# Side-chain swaps in a minibinder against an ASCH domain-containing protein

The binder covered a surface of strands and loops on an ASCH domain-containing protein from Enterobacterales, where several arginines and small polar residues lay alongside a tryptophan and a leucine. All structures and binding effects were computed rather than measured, and may be mistaken.

Target sequence: MKALSIRQPWAWLITHGHKDIENRSWNTHQRGPVLIHASAQLASKADMEKAKEILRAKFGHSLMLPERKYFSYGAIVGVATITDCVEESDSPWFFGPKGFTLADAKTLKPVSIRGRLSFFETGLRPHAVFNLLVPNEHTDDTEIKAACFQGK

Starting binder, a helical design of 93 residues: QRRRPPRLLTVEQIIEEFFEQVKEFLKDQGFNLDNNPEEQRVLRRMVRALVARKRRRFGGGKELYDADDFLDDDQHDEEFLQEVLREMRRRRQ

Predicted structure:
Amino acid sequence: MKALSIRQPWAWLITHGHKDIENRSWNTHQRGPVLIHASAQLASKADMEKAKEILRAKFGHSLMLPERKYFSYGAIVGVATITDCVEESDSPWFFGPKGFTLADAKTLKPVSIRGRLSFFETGLRPHAVFNLLVPNEHTDDTEIKAACFQGK
Amino acid sequence: QRRRPPRLLTVEQIIEEFFEQVKEFLKDQGFNLDNNPEEQRVLRRMVRALVARKRRRFGGGKELYDADDFLDDDQHDEEFLQEVLREMRRRRQ
């Protein structure tokens, strides 16, 4: 499955279902599921304050972002579905000039991987049952069930 | 976090890897450079300039650099991709 590298805190906000659009300067025809890769770049103080301001305006004081040091970095952290590429949006998360609209976001157990430009192929896919990544050719769940402790 | 040692590369190896990634991106944007040596030469010059700017942030003059410091920098890369797209549009118009 292809991934997109996104800097924190934006990757966290996407995978937790709070941020419904990814801002880019370029168009895409990519649609459907995409892995969310958290960039290795430390979340900036400016971006943290911007995210907190939007969260406060939208949700009041009830939602707190993790501190910058507690984010996952340089890893796939979730999956979302790209539904459209737009140049206008009413989303408080839209900064433009273009946006990839996102649906069905969820967190996955982090897997350390190097980021690349644009969409990049990982050779990985989300497991159908567990919230973790497997190689595309994966067919045997025995070790996953043992590692996830019995009963998940 | 880090499950393996850093991938250490020379400046020229980083330039080549960046060049191939940007060329693939341009193909997805409708700019196929495979049979255009002039556009490839221009792109390589632009990538070299970007890598030189990044290199100054990490202590210029090293023989080897951590590839992830150069290749996983989405903010600067986003500005660069916009610059490259503008240049490719200009040359074809």
């Amino acid at each position: 499955m292809k991934a997109l590298s996104i800097r924190q805190p934006w990757a966290w906000l996407i995978t937790h279902g709070h941020k419904d659009i990814e801002n880019r300067s370029w168009n895409t025809h990519q649609r459907g599921p995409v892995l969310i890769h958290a960039s290795a770049q430390l979340a900036s103080k400016a971006d943290m304050e911007k995210a907190k301001e939007i969260l406060r305006a939208k949700f009041g004081h009830s939602l707190m972002l993790p501190e910058r040091k507690y984010f996952s970095y340089g890893a796939i952290v979730g999956v979302a579905t790209i539904t459209d590429c737009v140049e206008e949006s009413d989303s408080p998360w839209f900064f433009g000039p273009k946006g990839f609209t996102l649906a069905d976001a969820k967190t996955l157990k982090p897997v350390s991987i190097r980021g690349r430009l644009s969409f990049f192929e990982t050779g990985l896919r989300p497991h159908a049952v567990f919230n973790l990544l497997v190689p595309n050719e994966h067919t045997d769940d025995t070790e996953i069930k043992a590692a996830c402790f019995q009963g998940k | 976090q880090r499950r393996r040692p850093p991938r250490l590369l020379t400046v020229e190896q980083i330039i080549e890897e960046f060049f191939e990634q940007v060329k693939e991106f341009l193909k997805d944007q409708g700019f196929n450079l495979d049979n255009n040596p002039e556009e490839q030469r221009v792109l390589r010059r632009m990538v070299r300039a970007l890598v030189a700017r990044k290199r100054r942030r990490f202590g210029g003059g090293k023989e080897l650099y951590d590839a992830d410091d150069f290749l996983d920098d989405d903010q600067h890369d986003e500005e660069f991709l916009q610059e490259v797209l503008r240049e490719m549009r200009r040359r074809r118009q």

In each trial, a script made swaps in the incumbent, the best design so far. Swaps were carried forward only when the variant outperformed it.

Trial 1. Arg3Lys with Leu81Tyr was predicted to impair binding severely. In helix 4, Tyr81 rested against target Trp26 and Leu117, which the leucine had only grazed, while binder Asp77 lost its contact with Leu117. Position 3 gave up a marginal contact with target Ser112. The larger ring may have crowded its neighbours, although its effect was not isolated.

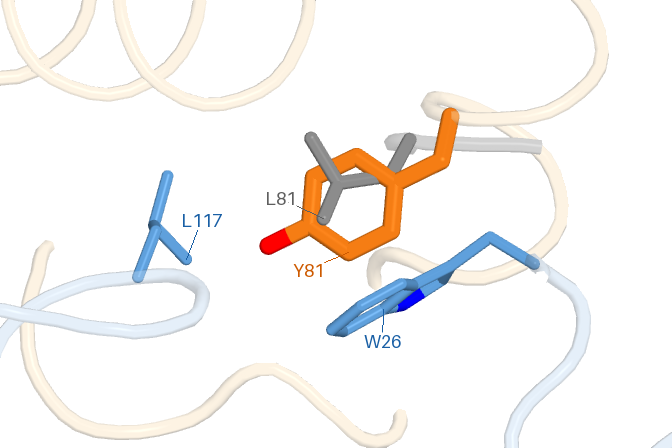
Leu81Tyr beside target Trp26 and Leu117, with the old side chain in gray, the new one in orange and target residues in blue. Only one of the repeated predictions is pictured each time, with dashes for its possible hydrogen bonds; some don't hold up in repeat predictions, and the text doesn't count them.

Trial 2. The variant carrying Val22Thr and Gln29Asp greatly underperformed in silico. In the incumbent's helix 1, Val22 had brushed target Leu117 and Gln29 had hydrogen-bonded to the backbone of target Asn27. The variant could not be placed reliably on the target, so its contacts were unknown. Added polarity near the leucine, or loss of the amide's hydrogen-bond donor, may have contributed.

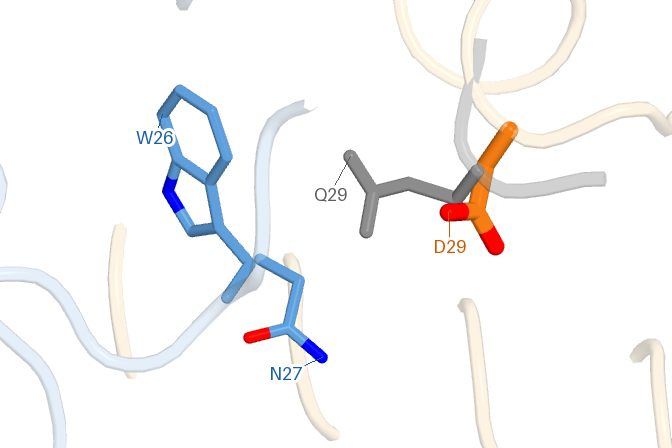
Gln29Asp with target Trp26 and Asn27.

Trial 3. Gly61Asn and Glu78Asp were together predicted to improve binding, and both were carried forward. Loop position 61 made no lasting contact before or after. The shorter Asp78 traded a salt bridge with target Arg24 for packing against Arg24 and Ser25, keeping the hydrogen bonds to Ser25 and Trp26. Binder Leu81 also settled against Trp26, suggesting a closer fit of helix 4.

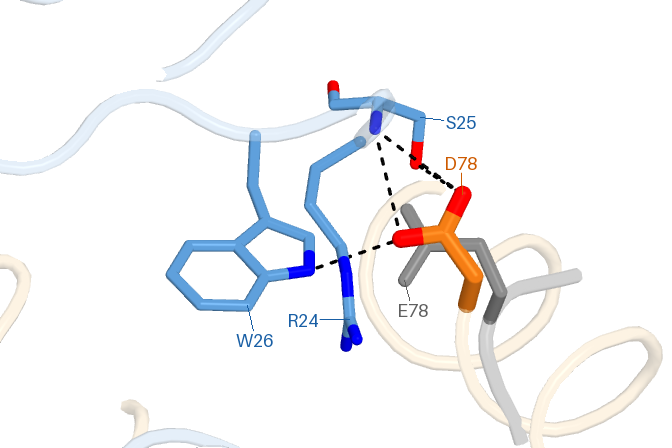
Glu78Asp with target Arg24, Ser25 and Trp26.

Trial 4. Arg7Tyr plus Asp78Met was predicted to diminish binding. Binder Tyr7 still lay against target Arg114, now without a like charge. Met78 touched target Asn23 and Arg24, but its side chain could not replace the carboxylate's hydrogen bonds to Ser25 and Trp26, a plausible source of the decline.

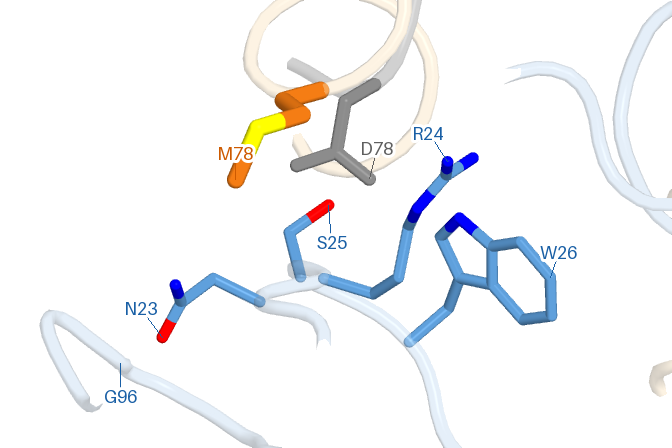
Asp78Met with target Asn23, Arg24, Ser25, Trp26 and Gly96.

Trial 5. With Asp74Leu and Gln82Glu, the design outperformed the incumbent in silico by a wide margin and replaced it. In helix 3, Asp74 had formed a salt bridge with target Arg24 but also sat near the like-charged target Glu22, whereas Leu74 made no persistent contact. Position 82 stayed against target Ser25, and binder Val22 and Phe25 gained packing with target Leu117. Relief of charge repulsion may have let the binder seat better.

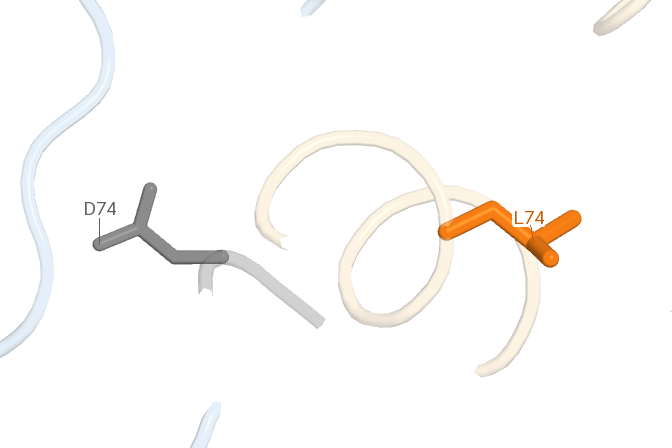
Asp74Leu, with the old binder laid onto the new pose and no target residue near enough to draw.

Trial 6. Glu24Gln and Asp68Asn left predicted binding essentially unchanged. Gln24 lost the salt bridge to target Arg116, and Asn68 replaced the one to target Arg114 with a hydrogen bond. Neither charge pair appeared essential, perhaps because salt bridges often barely repay the cost of shedding water.

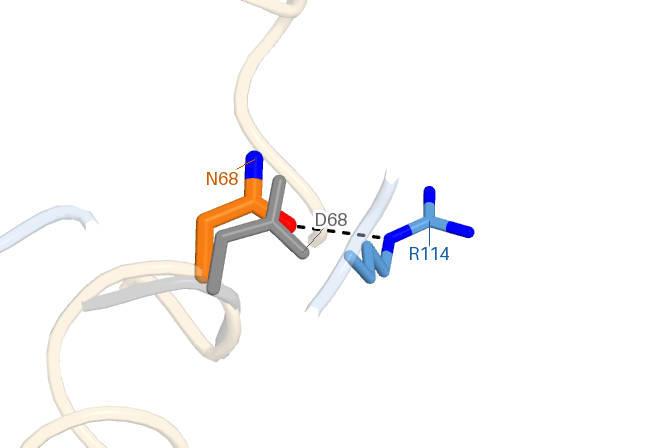
Asp68Asn with target Arg114.

Trial 7. Combining Arg2Ala with Leu81Phe gave a design that underperformed in silico. Position 2 had no stable contact in either form. Phe81 met target Leu117 as the leucine had, but binder Phe18 lost its hold on that residue. As in trial 1, an aromatic ring at 81 seemed to displace another partner of Leu117.

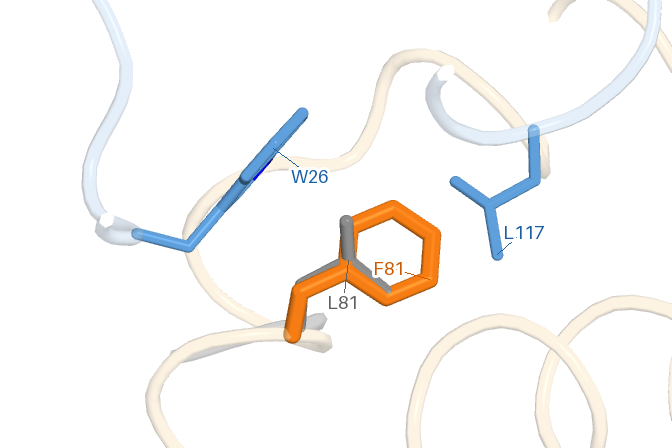
Leu81Phe with target Trp26 and Leu117.

Trial 8. Gln21Glu with Glu82Gln performed on a par with the incumbent in silico. Glu21 preserved the packing with target Arg116 and Leu117 and the hydrogen bond to the Leu117 backbone, and its charge brought no salt bridge. Gln82 remained against target Ser25. Tolerance of this reversal pointed to Asp74Leu as the likelier source of the gain in trial 5.

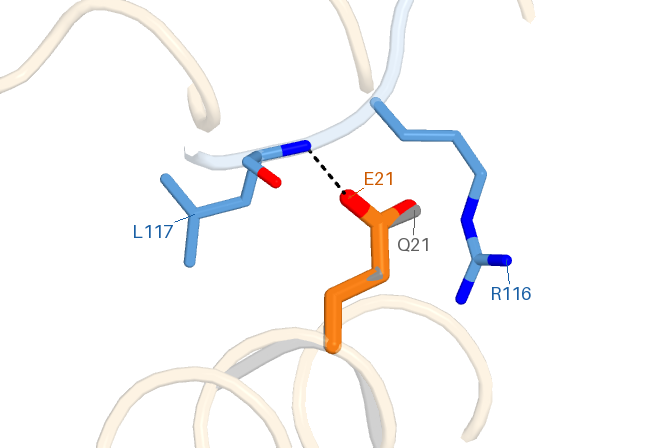
Gln21Glu with target Arg116 and Leu117.

Trial 9. Thr10Ser and Arg55Lys had no appreciable effect on predicted binding. Both swaps were conservative, one in a loop and the other in helix 2, and neither position engaged the target consistently before or after.

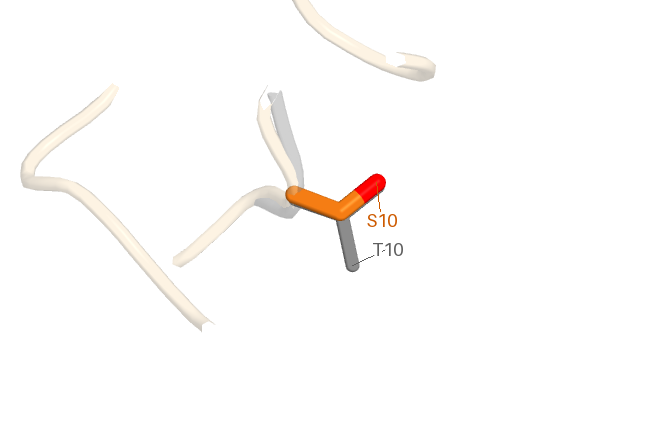
Thr10Ser, with no target residue near enough to draw.

Trial 10. After Lys62Pro and Asp78Glu, predicted binding stayed about level. Loop position 62 remained out of steady contact. Glu78 kept the hydrogen bonds to target Ser25 and Trp26 and regained the salt bridge with Arg24. Either acid apparently served in this background, which left the cause of the gain in trial 3 uncertain.

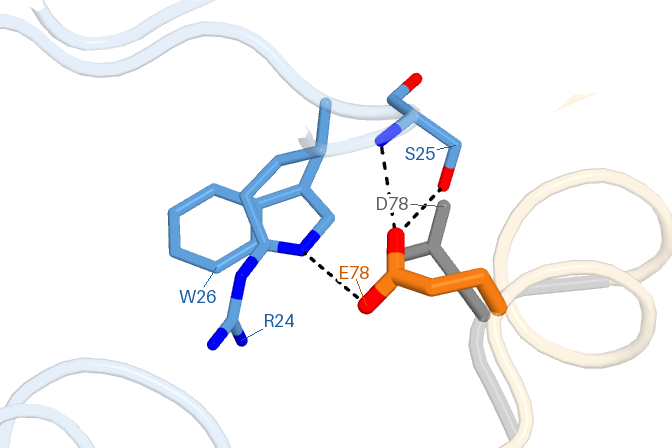
Asp78Glu with target Arg24, Ser25 and Trp26.

Trial 11. The pair Arg7Glu and His76Tyr was predicted to impair binding. Binder Glu7 turned a like-charge approach to target Arg114 into a salt bridge. His76 had nestled against target Ser5, Ile6, Arg7 and Ser39; Tyr76 hydrogen-bonded to the backbone of the first three and to target Arg24. However, binder Phe18 and Val22 both came away from target Leu117, a loss that may have outweighed the polar gains.

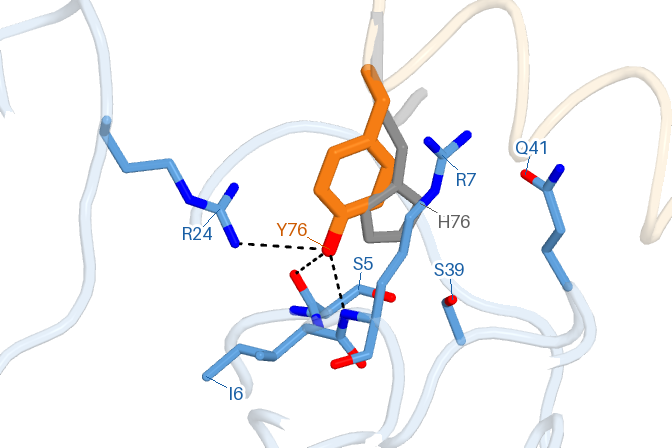
His76Tyr with target Ser5, Ile6, Arg7, Arg24, Ser39 and Gln41.

Trial 12. A variant with His76Leu and Glu82Gln roughly matched the incumbent in silico. Leu76 gave up the histidine's hydrogen bonds but still leaned on target Ser5 and Arg7, while Gln82 stayed beside target Ser25. Hydrogen bonding from position 76 therefore seemed dispensable.

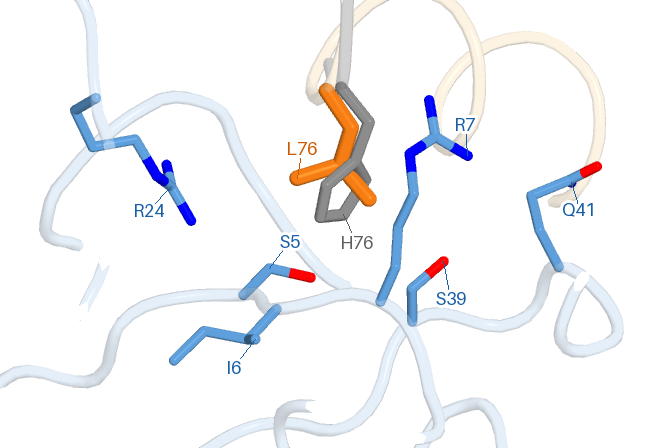
His76Leu with target Ser5, Ile6, Arg7, Arg24, Ser39 and Gln41.

Trial 13. Arg4Ser and Phe18Leu were predicted to diminish binding sharply. Ser4 removed a like charge near target Arg114, Leu18 fell short of target Leu117, and binder Asp72 lost some contacts with target Ser39 and Gln41. The Phe18 contact had also vanished without penalty in trials 10 and 12, so its loss alone did not explain the result. The ring may additionally have supported the binder's fold.

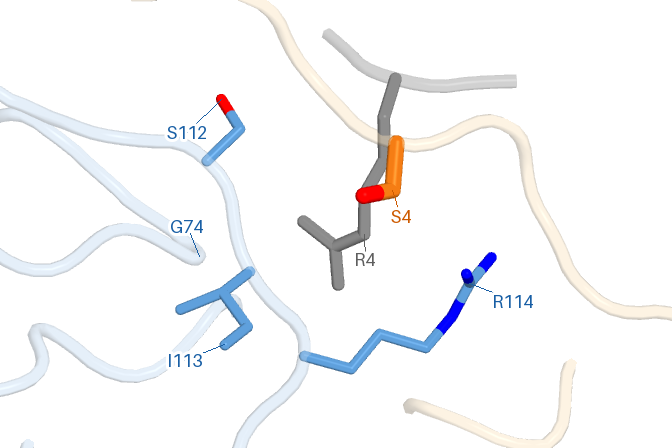
Arg4Ser with target Gly74, Ser112, Ile113 and Arg114.

Trial 14. The design bearing Arg2Tyr and Asp72Leu underperformed in silico. Tyr2 only skimmed target Ala40. From helix 3, Asp72 had hydrogen-bonded to target Ser39 and Gln41 and to the backbone of Ala40 and Gln41, whereas Leu72 merely rested against the latter two. A nonpolar side chain probably suited this polar loop poorly.

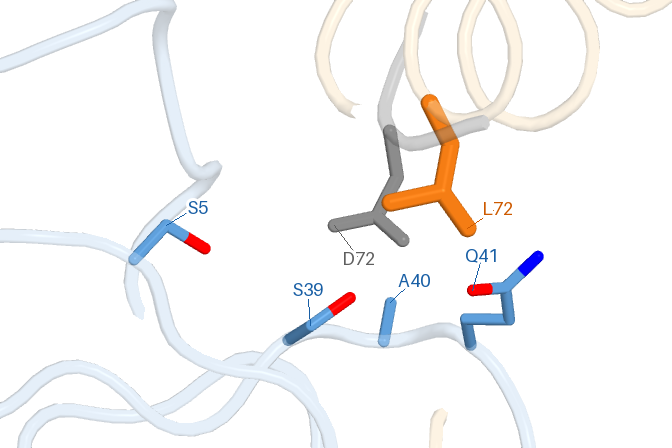
Asp72Leu with target Ser5, Ser39, Ala40 and Gln41.

Trial 15. Phe25Tyr together with Asp68Pro was predicted to impair binding greatly. Tyr25 retained the packing with target Trp26 and Leu117 and added Ser118. Pro68 lost the salt bridge and packing with target Arg114. Since trial 6 had tolerated loss of that charge, distortion of helix 3 by proline was a likelier cause, though a cost from the tyrosine hydroxyl could not be excluded.

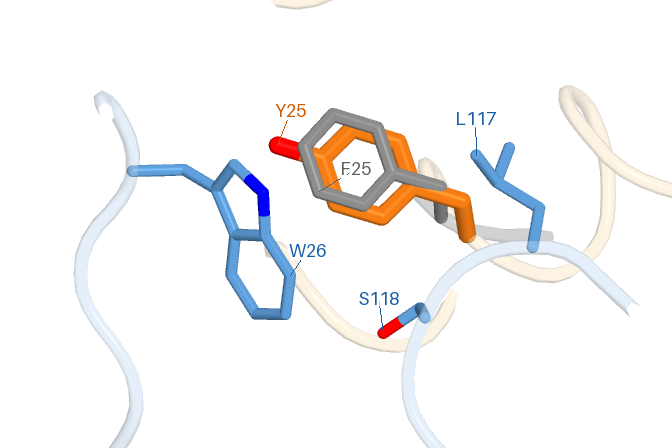
Phe25Tyr with target Trp26, Leu117 and Ser118.

Trial 16. Introducing Gln29Tyr and Gln75Thr was predicted to diminish binding. Tyr29 kept the hydrogen bond to the target Asn27 backbone and added packing there. Thr75 stayed against target Arg116 and Leu117 but no longer bonded to the Gly115 backbone, and binder Asp72 and Asp78 also lost hydrogen bonds. Threonine's branched side chain, which is unfavorable in helices, may have unsettled helix 3.

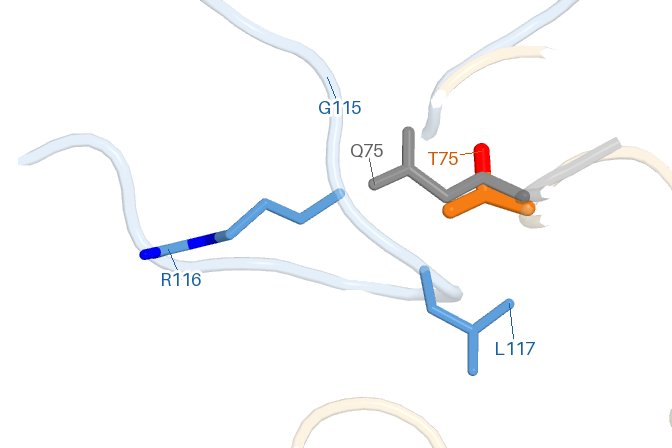
Gln75Thr with target Gly115, Arg116 and Leu117.

Trial 17. Val22Ile and Gln75Phe made little difference in silico. Ile22 touched target Leu117 as valine had, and Phe75 lay across target Gly115, Arg116 and Leu117 without the glutamine's hydrogen bond. That bond thus appeared replaceable, and its loss was unlikely to explain trial 16 by itself.

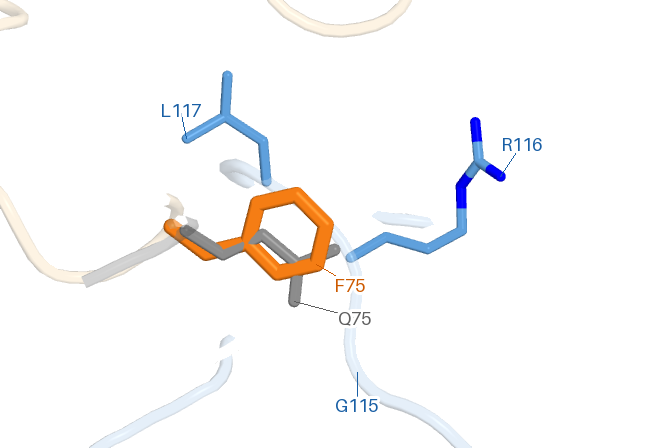
Gln75Phe with target Gly115, Arg116 and Leu117.

Trial 18. With Asp78Glu and Leu81Ile, predicted binding was about the same as the incumbent's. Glu78 maintained the hydrogen bonds to target Ser25 and Trp26. Ile81 reached Trp26 as well as Leu117, while binder Phe18 and Gln21 lost packing with the latter. An aliphatic residue at 81 seemed easier to accommodate than either ring.

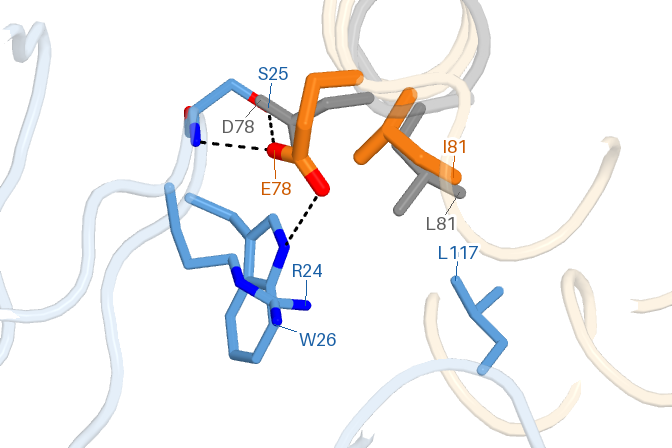
Asp78Glu and Leu81Ile with target Arg24, Ser25, Trp26 and Leu117.

The best design overall was the incumbent from trial 5. Its swaps, Gly61Asn, Asp74Leu, Glu78Asp and Gln82Glu, were together predicted to boost binding greatly over the start, and its interface was modelled with confidence.

Final binder: QRRRPPRLLTVEQIIEEFFEQVKEFLKDQGFNLDNNPEEQRVLRRMVRALVARKRRRFGGNKELYDADDFLDDLQHDDEFLEEVLREMRRRRQ

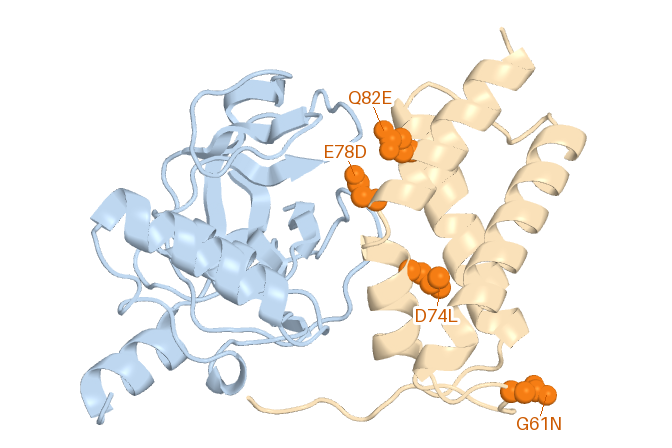
The final complex, with the target in pale blue, the binder in pale orange and side chains that differ from the start as orange spheres.

Because swaps came in pairs, the preferences of single positions remained inferences. The predictions favored a nonpolar cluster around target Leu117 and Trp26, with phenylalanines at binder positions 18 and 25 and aliphatic residues at 22 and 81. They also favored two polar anchors on the binder: aspartate at 72, facing target Ser39 to Gln41, and either acid at 78, facing target Arg24 to Trp26. Leucine was preferred to aspartate at 74, and glutamine was best retained at 29. Position 75 accepted glutamine or phenylalanine, and 76 histidine or leucine.

Extra salt bridges to the target's arginines brought no evident predicted benefit. The binder changes that the predictions suggested avoiding were aromatic rings at 81, nonpolar replacements at 72 or 78, proline within helix 3, and smaller or more polar residues in the cluster around target Leu117.